# A nanobody against a DUF2948 family protein

The starting design is a nanobody that lies across the strands and neighbouring loops of a DUF2948 family protein from Alphaproteobacteria. All structures and shifts in binding described here come from computation, with no measurement to confirm them.

Target: MSDPLKIMGRSPEEVTILSGLLQDTTVRVGDIAWLAEEHRFAFVGNRFRWEKKRRFLRPKGERVRTGFHMNGILEAKLHGIDLSQKDEVLALLDIEAHENGDDFFILINFADGKGIRLKAECIEAMLSDLSDDWEALARPHHDA

Starting nanobody, numbered sequentially along the chain like the target: EVQLVESGGGLVQAGGSLRLSCVASGITFSQRRMAWYRQPPGNERDWVATITSSRIEYADSVKGRFTVSRDNAKNTLYLQMNSLEPEDTATYYCWDMLLDIWGQGTLVTVSS

A model of the two together, with the target as the first chain:
Amino acid sequence: MSDPLKIMGRSPEEVTILSGLLQDTTVRVGDIAWLAEEHRFAFVGNRFRWEKKRRFLRPKGERVRTGFHMNGILEAKLHGIDLSQKDEVLALLDIEAHENGDDFFILINFADGKGIRLKAECIEAMLSDLSDDWEALARPHHDA
Amino acid sequence: EVQLVESGGGLVQAGGSLRLSCVASGITFSQRRMAWYRQPPGNERDWVATITSSRIEYADSVKGRFTVSRDNAKNTLYLQMNSLEPEDTATYYCWDMLLDIWGQGTLVTVSS
């Protein structure tokens, strides 16, 4: 793997950049975690490497395992997602960040009308291409 | 206070067209996720279409027949419904995910 990404976003505009890199990421429901006591929301998925979409080869595109997390998360609501269906795979469409008064809201939009709404005290997001160690952080039921 | 009001529903024969509107007051629509849902009589509410800041997506049952658009100057979300079928009979709702609010709905009846 030649250039793993590690990118932080601290504004709605920077979240839009991360959203573009995460387009079409596949996320297993069981790899979504809301660590409420730590004010952190995270998932692990397989993202398409949009930054390397240069000619050549016969690539259907290249995917890499990646982690996404946000700090400062106060609330999370799921829409159309059943957490008991841990093997269901979601396709990420985009991520929106909005200011509303003194609060920030993050909308993580998946295909088929599914989504996650986060209320945050600040915008602090991280996208990190990963090794297998990230899997332990993304599975909150694993060590409960 | 923030409200969403749907309108444009009515009775139409199969094969016909209707355009629904969802007008927002108390907020600015631009660039935010909105959705259309419908609830057929005696059934659960079904997802119809989503518009986000960058994408528009449709349920398979309506692809090619329904089109979502918005007019930010009028704070209005539209659902253009063509080639209507009796199975499209439902109360149609718009939804603002950011505020988690729904309109009161507008009834569409498609007769054969």
């Amino acid at each position: 793997m030649s250039d793993p990404l590690k990118i932080m976003g601290r504004s709605p505009e920077e979240v839009t950049i991360l959203s573009g890199l995460l387009q079409d990421t596949t996320v297993r429901v069981g790899d979504i975690a809301w660590l409420a006591e730590e004010h952190r929301f995270a998932f692990v998925g397989n993202r398409f490497r949009w930054e390397k979409k240069r000619r050549f080869l016969r690539p259907k595109g290249e995917r890499v395992r990646t982690g996404f997390h946000m700090n400062g998360i106060l609330e999370a609501k799921l829409h159309g997602i059943d957490l008991s269906q841990k093997d269901e795979v979601l396709a990420l469409l985009d991520i929106e960040a909005h200011e509303n008064g003194d609060d920030f809201f993050i909308l993580i939009n998946f295909a088929d009308g599914k989504g996650i709404r986060l209320k945050a005290e600040c915008i602090e997001a991280m996208l990190s291409d990963l090794s297998d160690d990230w899997e332990a952080l993304a599975r909150p039921h694993h060590d409960a | 206070e923030v409200q969403l009001v749907e309108s444009g529903g009515g009775l139409v024969q199969a094969g016909g067209s209707l355009r629904l509107s969802c007008v927002a007051s108390g907020i600015t629509f631009s660039q935010r996720r909105m959705a259309w849902y419908r609830q057929p009589p005696g059934n659960e509410r079904d997802w119809v279409a989503t518009i986000t800041s960058s994408r528009i997506e449709y349920a398979d049952s309506v692809k090619g027949r329904f089109t979502v658009s918005r007019d930010n100057a009028k704070n209005t979300l539209y659902l253009q419904m063509n080639s209507l079928e009796p199975e499209d009979t439902a109360t149609y709702y718009c939804w603002d995910m950011l505020l988690d609010i729904w309109g009161q709905g507008t009834l569409v009846t498609v007769s054969s």

CDR1 and CDR2 face an acidic stretch of the target around Asp94 and Glu96, while framework Trp47 rests against the target's loop at Asp112 and Gly113. CDR3 covers a more hydrophobic patch that includes Phe105 and Leu107. Beside it, the binder's Trp95 meets the target's His79, and its Asp100 pairs with Lys77. Each mutant is built on, and compared with, the best design so far, the incumbent.

## The CDR2 edge

The first mutant is E57K. The binder's Glu57 touches the target's Ala111 and hydrogen-bonds to the backbone of Asp112, close to that residue's like charge. The modelled interface deteriorates sharply, and the nanobody can no longer be placed reliably. Charge reversal looks attractive, but lysine cannot accept a hydrogen bond, which may matter more than the repulsion.

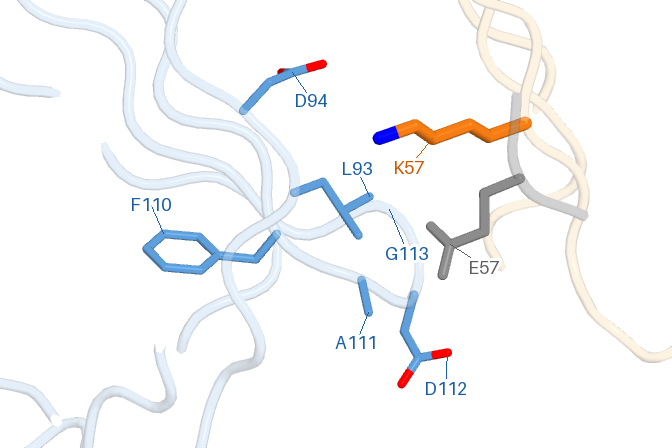
E57K, with the old side chain gray, the new one orange and target residues, including Ala111 and Asp112, blue. Only one of the repeated predictions is pictured each time, with dashes for its possible hydrogen bonds; some don't hold up in repeat predictions, and the text doesn't count them.

S54G removes a binder hydroxyl that hydrogen-bonds to the target's Asp94. The modelled interface is about as good as before. Glycine makes no lasting contact, and the binder's Thr52 also lets go of Asp94 and Asn109, so these interactions seem dispensable here.

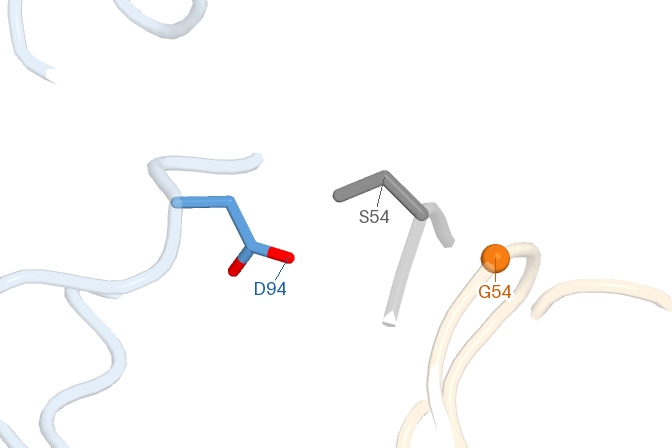
S54G beside the target's Asp94.

## CDR3 and the flanking arginines

R55K comes paired with L98I. The binder's Arg55 lies against the target's Gln23 and Leu93 and forms a salt bridge with Asp24; its Leu98 contacts His98 and Phe105, with a backbone hydrogen bond to Arg117. Together they make the modelled interface deteriorate. Ile98 keeps leucine's contacts, whereas Lys55 has only a hydrogen bond to the Leu93 backbone, and nearby CDR2 packing loosens. That points toward position 55, though neither mutation is isolated.

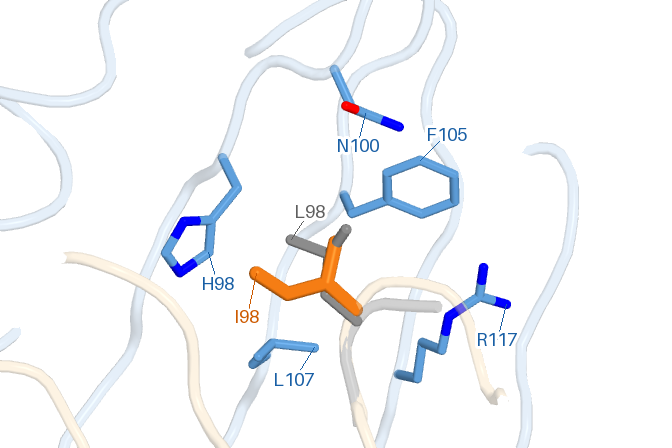
L98I among the target's His98, Phe105 and Arg117.

L98P changes that same leucine alone. A severe deterioration of the modelled interface follows, leaving no dependable binding geometry. Proline has no amide hydrogen and constrains the backbone, so it probably disrupts the pairing with the target's Arg117 that leucine and isoleucine both support.

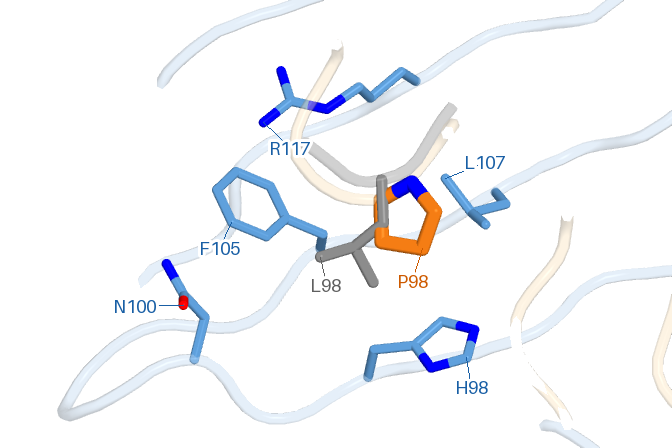
L98P near the target's His98, Phe105 and Arg117.

Next, R33K joins R55E. The binder's Arg33 hydrogen-bonds to the target's Asn109 and the Gly113 backbone, and through its own backbone to Glu96; Arg55 still pairs with Asp24. The modelled interface deteriorates. Lys33 merely leans on Asn109, and Glu55 disengages, plausibly repelled by Asp24. Either loss could be responsible.

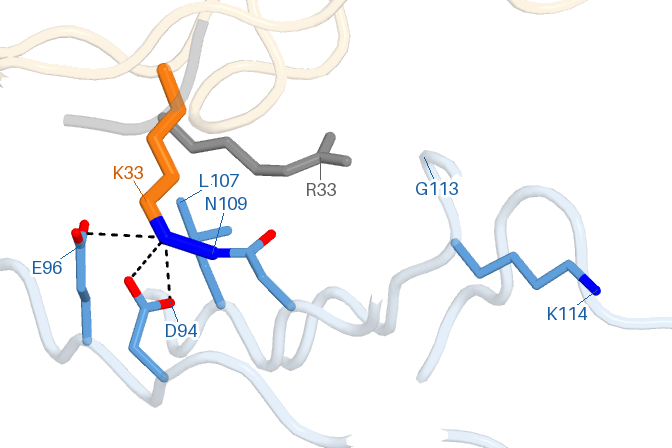
R33K with the target's Glu96, Asn109 and Gly113.

R33P removes the same Arg33 side chain, while L99S replaces a binder leucine that grazes the target's Asn100 and Arg117. Overall, the modelled interface holds level. Pro33 settles against the target's His98 and Leu107, and Ser99 stays peripheral. Thr52 loses its contacts, but Arg55 gains a salt bridge to Asp94, so new interactions may offset the old. The starting design remains the incumbent.

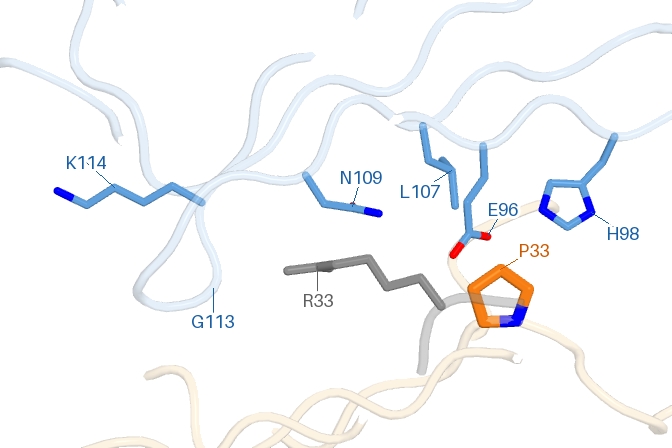
R33P amid the target's Glu96, His98, Leu107 and Asn109.

## Along the Asp94–Glu96 strand

S53N alters a binder serine that sits against the target's Glu96 and hydrogen-bonds to it through the backbone. Here the modelled interface deteriorates. Asn53 only brushes Glu96, and Thr52 loses its packing against Asp94, suggesting that asparagine's particular geometry fits poorly.

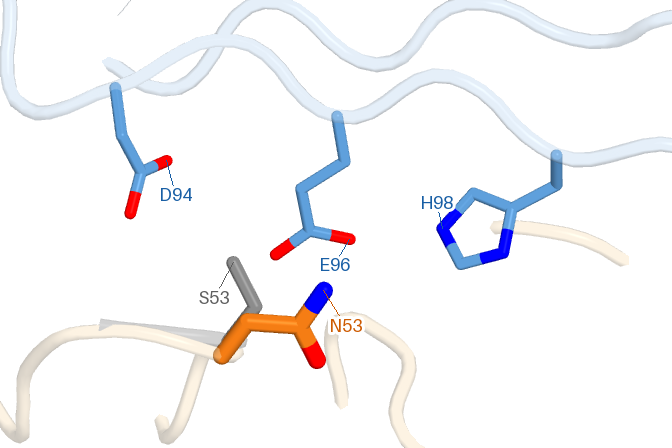
S53N facing the target's Asp94 and Glu96.

T52A and S53A trim both the binder's Thr52, which hydrogen-bonds to the target's Asp94 and touches Asn109, and the Ser53 beside Glu96. The modelled interface improves, making this the incumbent. Neither alanine holds a contact, Ser54 releases Asp94, and the binder's Met97 loses some packing. Arg33, however, now forms salt bridges with Asp94 and Glu96. The smaller residues may give it room, though the contacts explain the gain only partly.

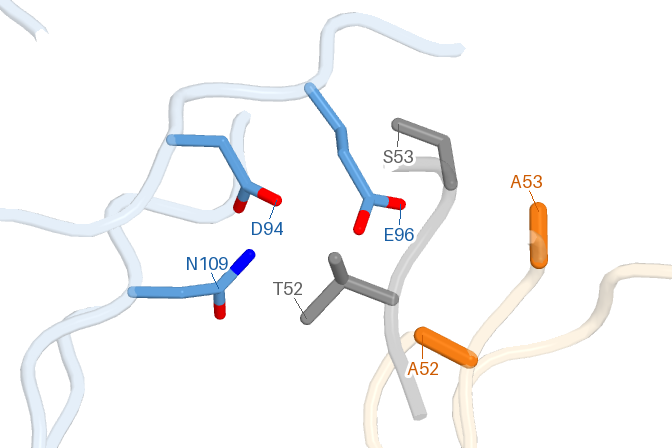
T52A and S53A opposite the target's Asp94, Glu96 and Asn109.

R33W and E57I replace that salt-bridging arginine and the glutamate bonded to the target's Asp112 backbone. The result is a steep deterioration of the modelled interface, with no trustworthy placement. Both mutations put hydrophobic bulk where polar interactions were, and their effects cannot be separated.

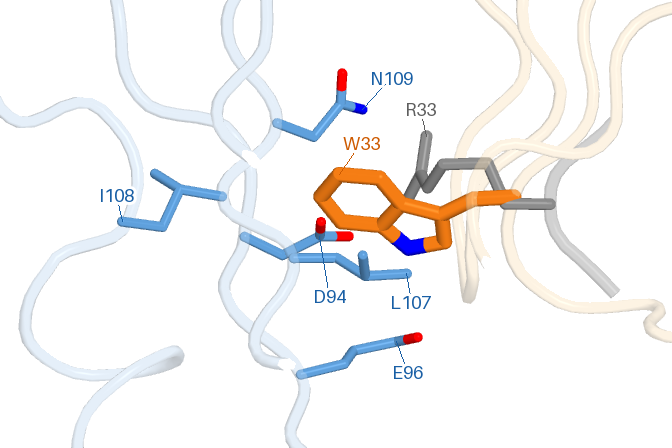
R33W near the target's Asp94, Glu96 and Asn109.

R33T also gives up the Arg33 salt bridges, while A53S returns serine in place of the uninvolved alanine. With this pair the modelled interface improves, and the mutant becomes the incumbent. Thr33 and Ser53 each hydrogen-bond to the target's Glu96 through side chain and backbone, and Thr33 also bonds to Asn109. Ser54 recovers Asp94, and Met97 regains its packing against Ile116 and Arg117. Short hydroxyl residues probably let both loops sit snugly against the strand.

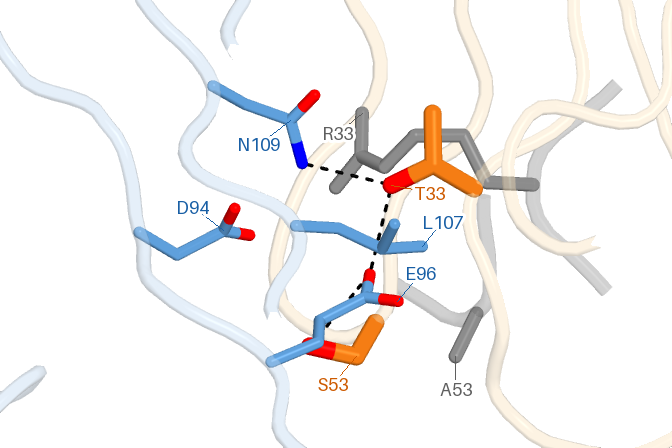
R33T and A53S alongside the target's Glu96 and Asn109.

S53Q lengthens the serine now bonded to Glu96. Little changes in the modelled interface, and the incumbent stays. Gln53 keeps the backbone bond and the packing but lacks the side-chain bond, which appears optional. Since glutamine is tolerated, size alone cannot explain the asparagine result.

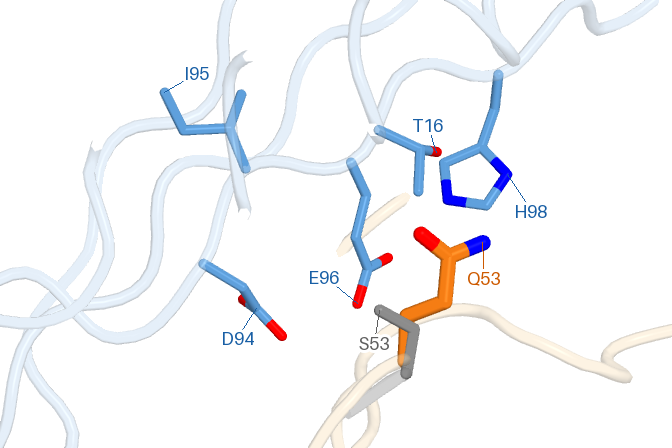
S53Q next to the target's Asp94 and Glu96.

T33P and S53T alter both binder residues that hold Glu96. The modelled interface deteriorates. Thr53 keeps its hydrogen bonds, but Pro33 touches only the target's Leu107, and Ser54 and Met97 lose contacts. Proline was tolerated in place of arginine; it may cost more here because threonine offers more, although S53T could contribute.

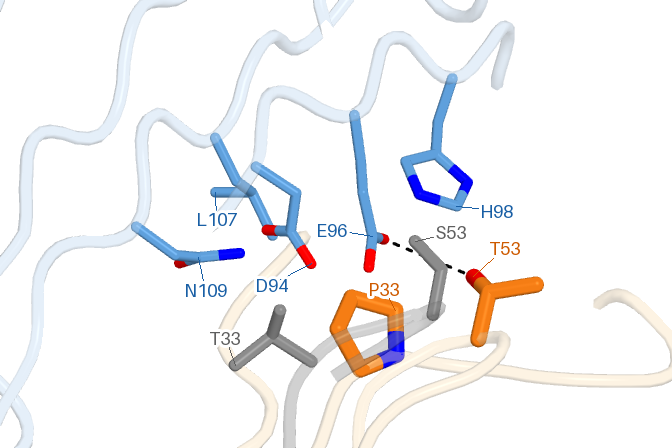
T33P and S53T with the target's Glu96, Leu107 and Asn109.

## Around Asn109 and the Asp112 loop

R55F replaces the binder's partner for Asp24, while M97R replaces a methionine lying across the target's Leu107, Gly115, Ile116 and Arg117. On balance the modelled interface is unchanged, and neither mutation is kept. Phe55 rests on Leu93, Asp94 and Asn109. Arg97 hydrogen-bonds to Asn109 and the backbones of Ile108 and Ile116, while Thr33 loses Asn109 and its backbone bond to Glu96. This looks like an even trade, so the Asp24 salt bridge is apparently replaceable.

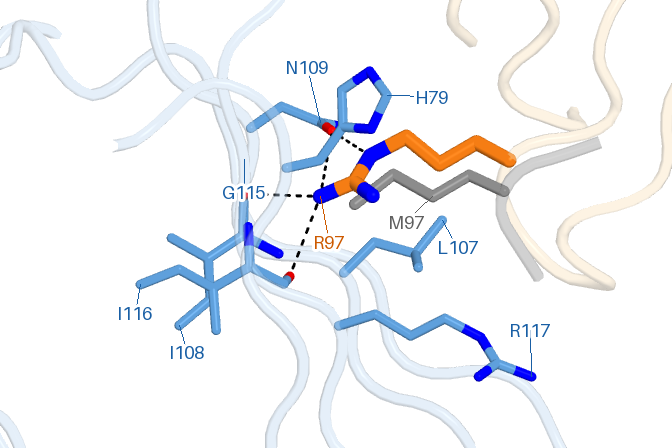
M97R among the target's Leu107, Ile108, Asn109 and Ile116.

Q31I changes a binder glutamine whose backbone hydrogen-bonds to the target's His98, and T33D changes the threonine linking Glu96 and Asn109. The modelled interface deteriorates drastically, and no convincing complex emerges. A carboxylate facing Glu96 is a likely cause, but Q31I cannot be excluded.

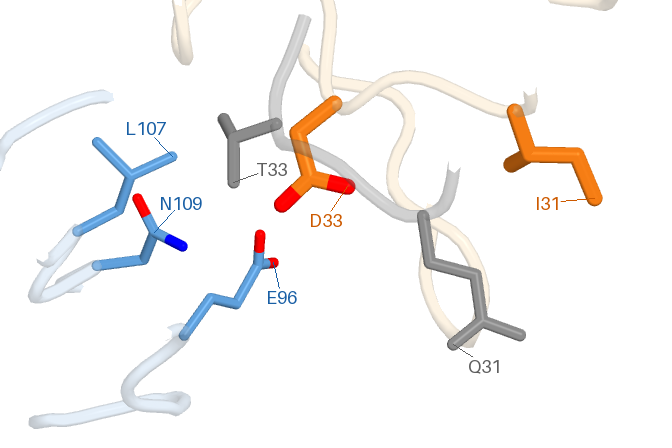
T33D and Q31I near the target's Glu96, Leu107 and Asn109.

E57D shortens the binder glutamate that touches the target's Ala111 and bonds to the Asp112 backbone. The modelled interface improves, and the mutation is kept. Asp57 preserves the bond, despite the nearby like charge, and contacts Leu93 instead of Ala111. Ser53 gains a hydrogen bond to Asp94, and Arg55 one to the Leu93 backbone. The shorter acid seems to draw CDR2 closer while retaining the acceptor that lysine and isoleucine lack.

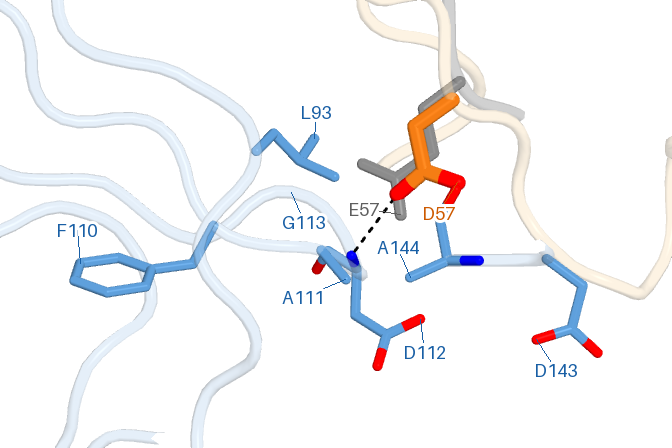
E57D beside the target's Leu93, Ala111 and Asp112.

## What the target wants

The best design carries R33T, T52A and E57D, and its modelled interface is confidently placed and greatly improved over the start.

Final nanobody: EVQLVESGGGLVQAGGSLRLSCVASGITFSQRTMAWYRQPPGNERDWVATIASSRIDYADSVKGRFTVSRDNAKNTLYLQMNSLEPEDTATYYCWDMLLDIWGQGTLVTVSS

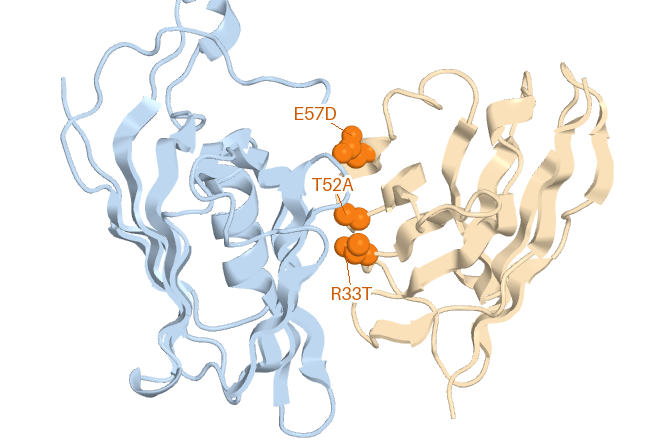
The final complex, with the target pale blue, the binder pale orange and side chains that differ from the start as orange spheres.

The predictions favor short hydrogen-bond donors facing the target's Asp94, Glu96 and Asn109: threonine at binder position 33 and serine at 53, with a small alanine at 52. Position 54 appears more forgiving. At 57 they favor a short acid that reaches the Asp112 backbone. At 55, arginine suits Asp24 and Leu93, though phenylalanine is tolerated alongside Arg97.

In CDR3, the favored design keeps hydrophobic Met97 and Leu98 over the target's Leu107 and Phe105, with their backbones bonded to Arg117. Trp47, Trp95 and Asp100 keep their contacts but are untested.

The clearest things to avoid are lysine at 57, proline at 98 and asparagine at 53. Paired mutations also cast doubt on aspartate, tryptophan or lysine at 33, proline in place of Thr33, lysine or glutamate at 55, and isoleucine at 57. On this acidic surface, the predictions favor well-placed hydrogen bonds over simply adding positive charge.